Edits to a nanobody modelled against a Rothia DUF427 protein

The starting design was a nanobody (VHH) directed at a DUF427 domain-containing protein from an unclassified Rothia. All structures and binding effects described here were computed, and none was measured.

Target sequence: MRRYTVRAVASGQEIARTSDALLIEGNFYFPSHDVISEALEPARLRTLCVWKGIARYQHVIVNGERISHGAWVYPLPLPWAWFVKGRVAFDVTQGIDVVQESTQTDINSRENRG

Starting nanobody: QVQLVESGGGLVQAGDSLTLSCAASGRTSSIIMLGWFRQHPGKEREFVASIDVADGSTYYADSVKGRFTISRDDVKNMVYLQMNSLKPEDTAVYYCAAALAFRFGGPWEINEYWGQGTQVTVSS

Residues are numbered sequentially along each chain, without an antibody numbering scheme. The binder's framework and CDRs met a hydrophobic patch formed by target loop residues W51, L78, P79 and W80 and helix residue F83. Binder CDR3 also ran alongside a target strand, where W108 and I110 hydrogen-bonded backbone to backbone with target L23. Each trial was compared with the parent sequence, the best design up to that point.

Trial 1. After E109M, in CDR3, the predicted affinity for the target was lower. Methionine lay against target L23 as glutamate had, so the contacts did not explain the loss.

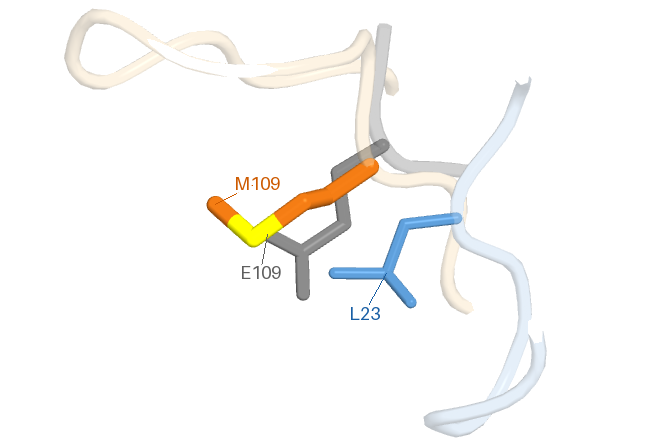
E109M beside target L23, with the old side chain in gray, the new one in orange and the target in blue. In every panel, a dashed line is a polar contact in that particular model; a bond that most other predictions lack is treated as absent in the text.

Trial 2. E109Y left the parent sequence much the better binder in the prediction. Tyrosine also rested on target L23, while binder W108 gained a backbone hydrogen bond to target A21 and contact with L22, and binder I110 reached target I24. These additions gave no hint of the decline.

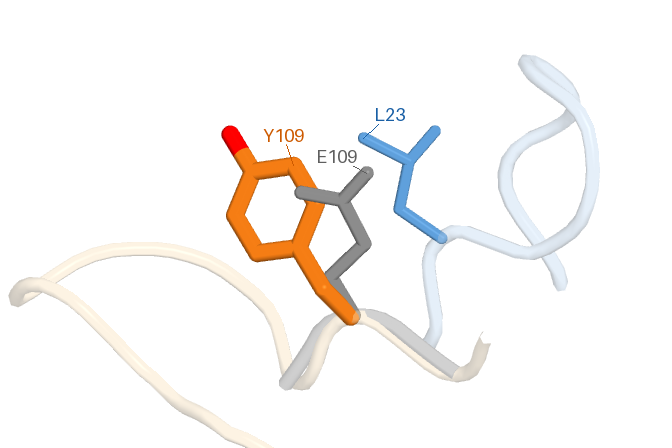
E109Y with target L23.

Trial 3. Following A98L, in CDR3, the modelled complex showed impaired binding. Both side chains only grazed target W80. Elsewhere, binder I110 gained contact with target I24 and binder E112 with target W80, leaving the loss unexplained.

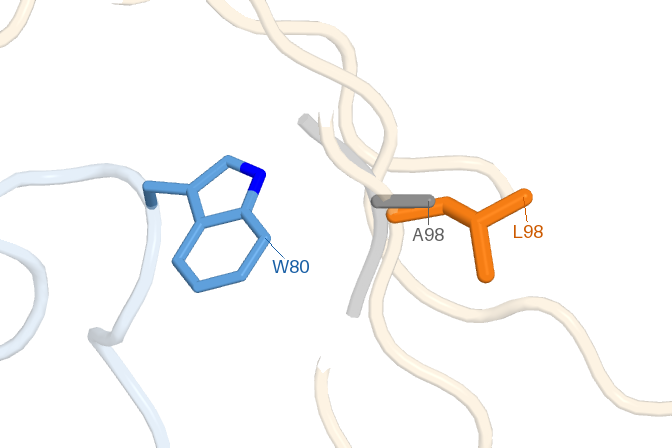
A98L with target W80.

Trial 4. After E112P, in CDR3, the predicted affinity was higher, and the edit was carried forward. Glutamate had touched and hydrogen-bonded to target W51, but sat near the like charge of target E25. Proline lay against both residues, and binder N111 gained a hydrogen bond to the E25 backbone. Relief of repulsion, perhaps with a stiffer loop, apparently outweighed the lost bond to W51.

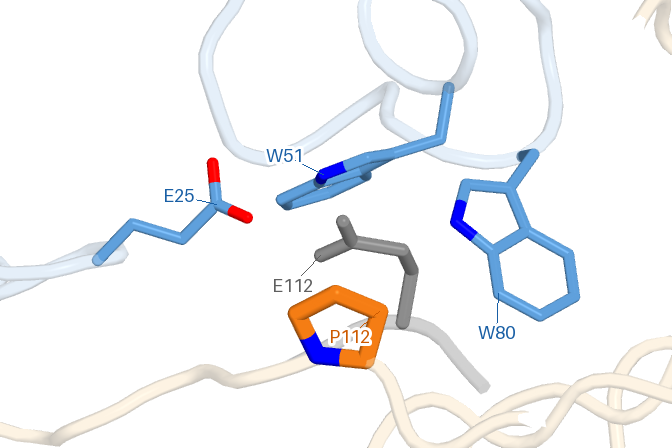
E112P with target E25, W51 and W80.

Trial 5. With G106P, in CDR3, the design was predicted to fall far behind the parent sequence. Glycine had only brushed target Y4, and the proline variant could not be placed reliably on the target. Proline may have forbidden a backbone shape that the loop needed here.

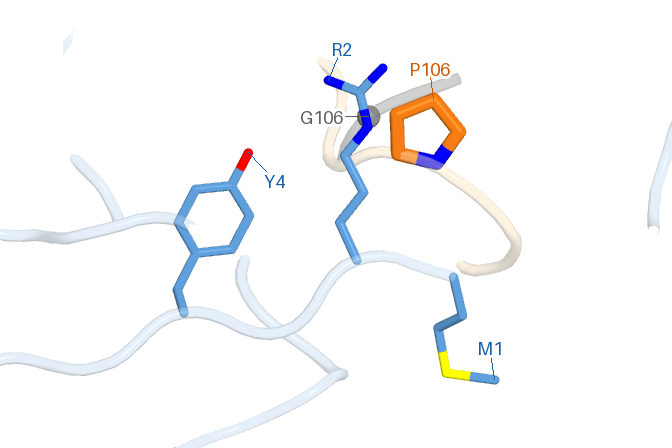
G106P with target M1, R2 and Y4.

Trial 6. Following E109S, predicted binding was severely impaired. Glutamate had leaned on target L23, whereas serine yielded no dependable binding arrangement. Since the larger methionine and tyrosine had also fared poorly, glutamate's charge or shape may have mattered beyond that contact.

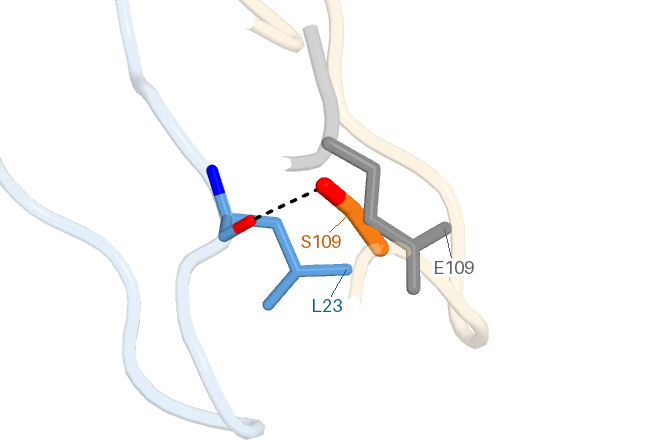
E109S with target L23.

Trial 7. After G35M, in CDR1, the computed affinity was about the same, and the parent sequence stayed. Methionine pressed against target W80, which glycine had scarcely reached. However, binder F47, A97 and W114 lost their contacts with target L78, W80 and W51, respectively, which may have cancelled the gain.

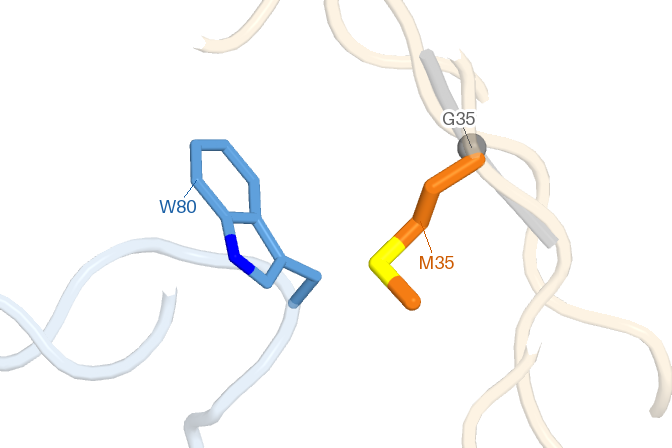
G35M with target W80.

Trial 8. R103M, in CDR3, left the parent sequence far ahead as a predicted binder. Arginine had rested against target M1, while methionine found no lasting contact. Arginine's reach or charge may have helped position this part of the loop.

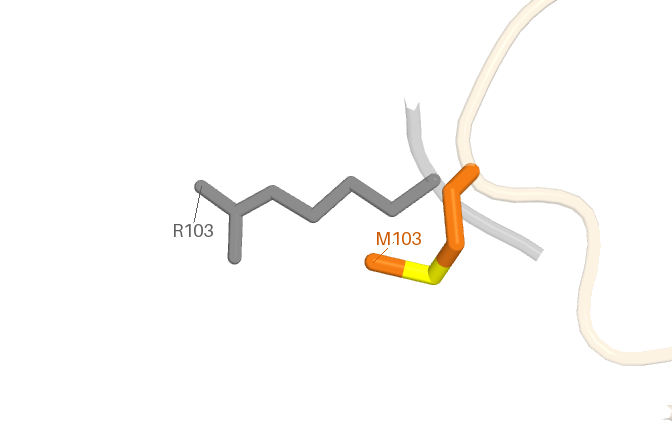
R103M, with the old binder laid onto the new pose and no target residue near enough to draw.

Trial 9. Following A98W, modelled binding was essentially unchanged, and the edit was not kept. Tryptophan, like alanine, only skimmed target W80. Binder F37 gained contact with target L78, and binder P112 lost contact with target E25. Size alone therefore could not account for the earlier loss with leucine.

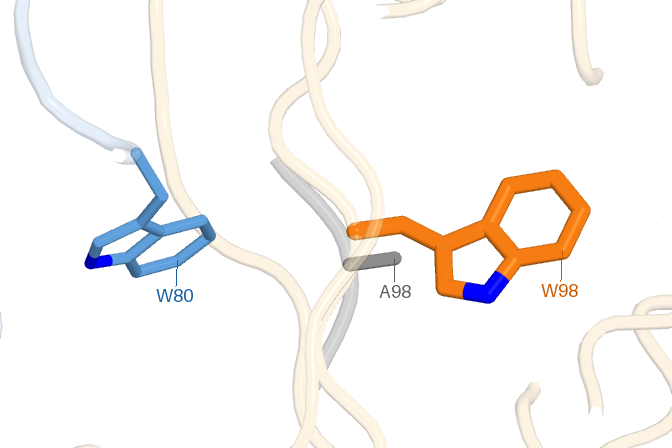
A98W with target W80.

Trial 10. After F104Y, in CDR3, the predicted affinity was higher, and the edit joined E112P in the parent sequence. Neither ring touched the target consistently, although binder F37 gained contact with target L78. Any benefit of the added hydroxyl was presumably indirect.

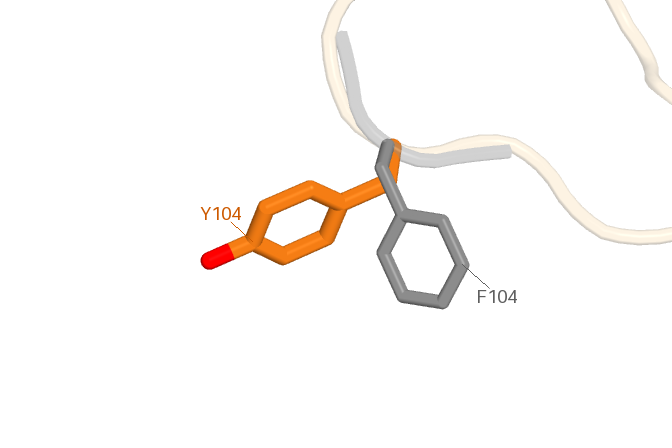
F104Y, with no target residue near enough to draw.

Trial 11. With P107A, in CDR3, the design was predicted to roughly match the parent sequence, which was retained. Alanine preserved proline's contacts with target Y4 and A21, and binder Y104 reached target L23. The proline ring appeared dispensable.

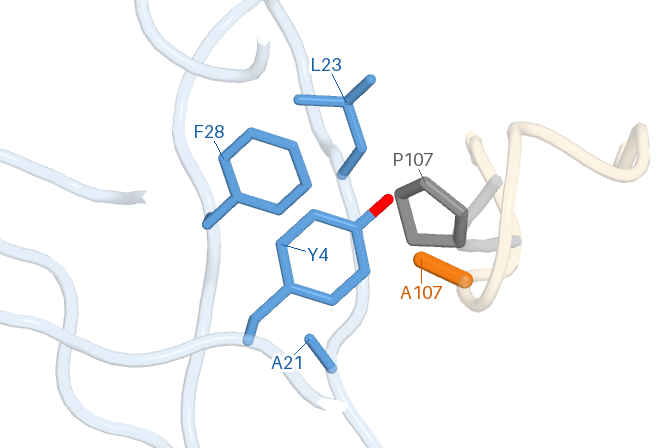
P107A with target Y4, A21, L23 and F28.

Trial 12. Following P107V, computed binding was about the same, and proline stayed. Valine kept the contacts with target Y4 and A21 and added L22 and L23. The backbones of binder G105 and G106 gained hydrogen bonds to target Q100 and R2, respectively. The site seemed to accept small nonpolar residues without rewarding extra contact.

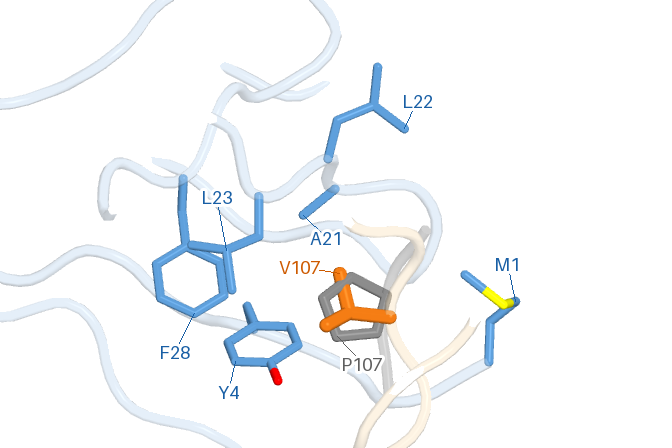
P107V with target M1, Y4, A21, L22, L23 and F28.

Trial 13. After A99I, in CDR3, the predicted affinity was higher, and the edit was carried forward. Alanine had touched only target W80, whereas isoleucine met W51, W80 and F83. The branched hydrophobic side chain probably filled the space among these rings, outweighing the contacts lost between binder F47 and target P79 and between binder P107 and target A21.

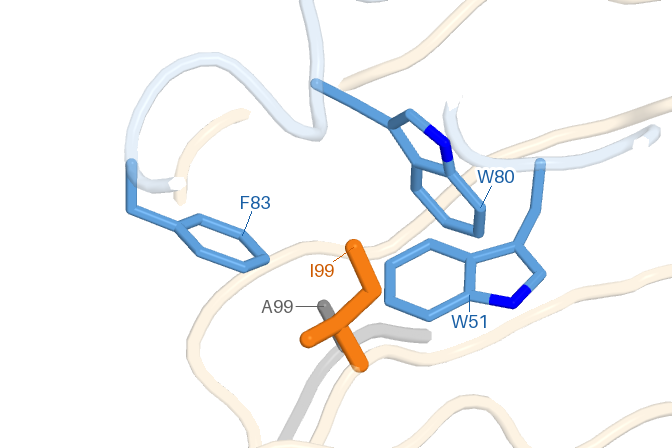
A99I with target W51, W80 and F83.

Trial 14. Y104F, a return to the starting residue, gave a predicted binder about equal to the parent sequence, and tyrosine stayed. Neither residue held a lasting target contact. The earlier advantage of tyrosine was thus not evident once I99 was present.

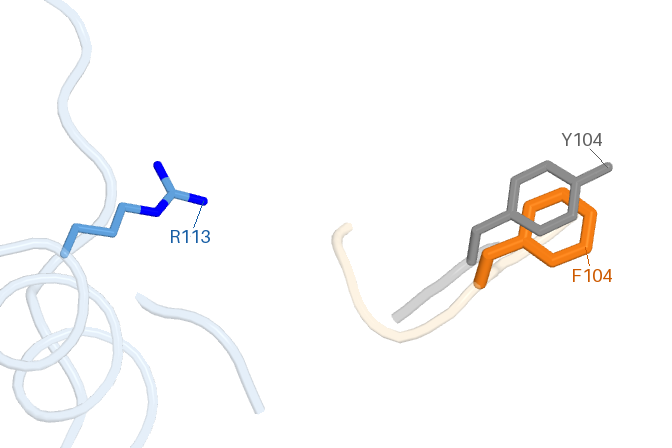
Y104F with target R113.

Trial 15. Following Y59F, in CDR2, modelled binding was little changed, and the edit was not adopted. Both rings lay against target P79, and binder P107 gained contact with target L22. The hydroxyl seemed unnecessary for this ring-to-proline contact.

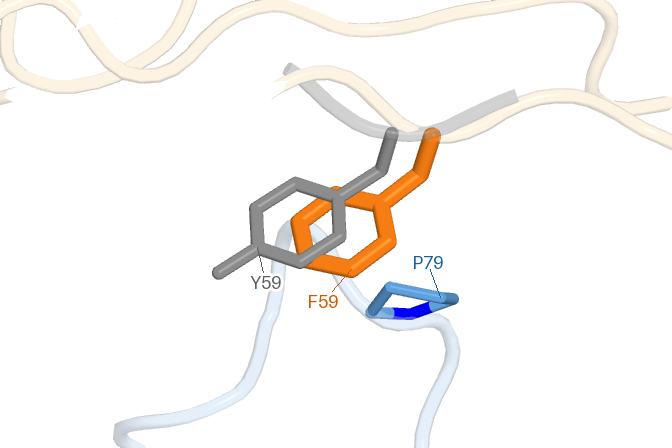
Y59F with target P79.

Trial 16. After A97R, at the base of CDR3, the predicted affinity was much lower. Arginine kept alanine's contact with target W80 and added W51, but binder F37 and F47 lost target L78, and binder W114 lost target W51. A long, charged side chain probably disrupted this hydrophobic region.

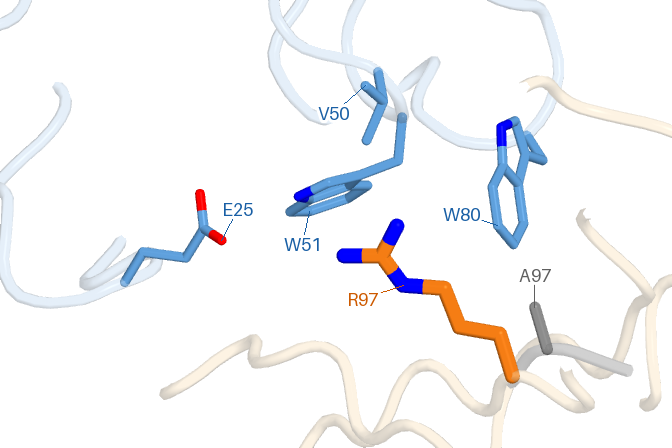
A97R with target E25, V50, W51 and W80.

Trial 17. P112K left the parent sequence the better binder in the prediction. Proline had rested against target E25 and W51; lysine formed a salt bridge with E25 and touched W51 and W80. Binder P107 reached target L22, but binder N111 lost its hydrogen bond to the E25 backbone. That bond had been absent with glutamate too, suggesting that proline's backbone geometry mattered more than charge pairing.

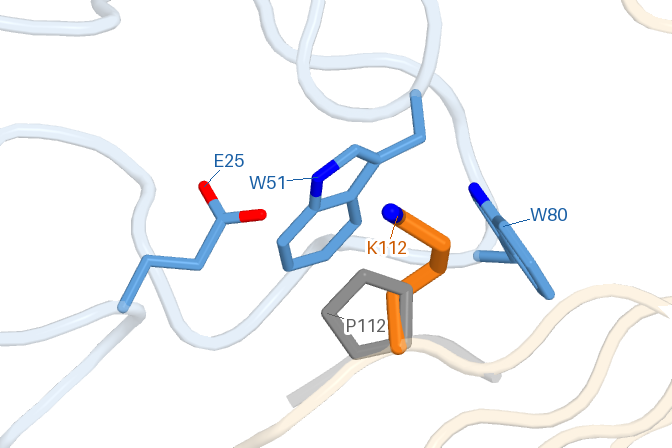
P112K with target E25, W51 and W80.

Trial 18. Following G106D, computed binding was about the same, and glycine stayed. Glycine had lightly touched target R2 and Y4. Aspartate sat near the like charge of the target's own D106, and binder P107 lost contact with target L23, both at no evident cost. The position could therefore accept a side chain, consistent with a backbone problem for proline.

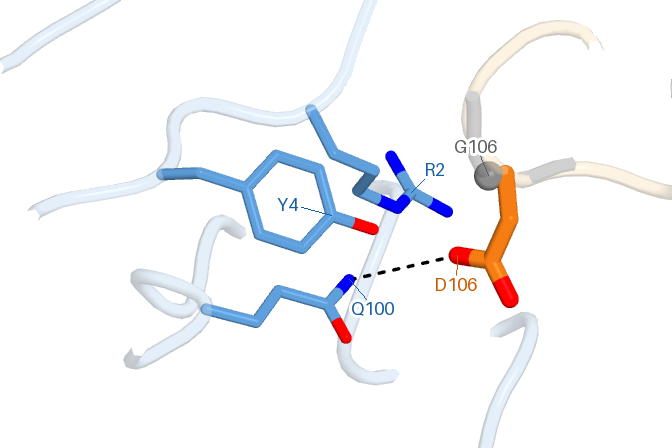
G106D with target R2, Y4 and Q100.

Trial 19. After Y104H, the predicted affinity was about the same, and the edit was not kept. Histidine, like tyrosine, made no persistent target contact, while binder P107 lost contact with target L23. The choice of ring appeared to matter little in this parent sequence.

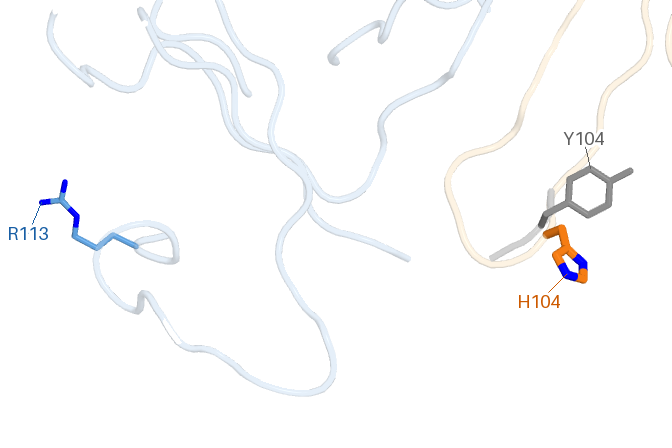
Y104H with target R113.

The best design overall carried A99I, F104Y and E112P. It was predicted to bind far better than the starting design, and its interface was modelled with confidence.

Final sequence: QVQLVESGGGLVQAGDSLTLSCAASGRTSSIIMLGWFRQHPGKEREFVASIDVADGSTYYADSVKGRFTISRDDVKNMVYLQMNSLKPEDTAVYYCAAILAFRYGGPWEINPYWGQGTQVTVSS

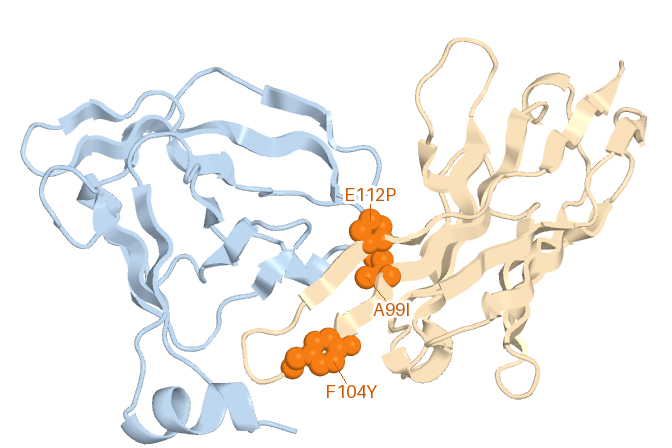
The final complex, with the target in pale blue, the binder in pale orange and side chains that differ from the start as orange spheres.

The predictions favored close hydrophobic coverage of target W51, W80 and F83, with a branched isoleucine at binder position 99 and a small alanine at 97. Binder I32, M33, F37, F47, S50 and W114 completed the cover over these rings and target L78, and either tyrosine or phenylalanine at binder position 59 served against target P79. Along the target strand, the favored design retained backbone pairing of binder W108 and I110 with target L23, glutamate at 109 and a small nonpolar residue at 107. Proline was preferred at binder position 112, beside target E25 and W51, and arginine at 103, beside target M1. Tyrosine at 104 helped in one background only.

The predictions argued against arginine at binder position 97, leucine at 98, methionine at 103, proline at 106, methionine, tyrosine or serine at 109, and either charge tried at 112. Added contacts, even a salt bridge, did not by themselves improve predicted binding, particularly when existing contacts were lost in exchange.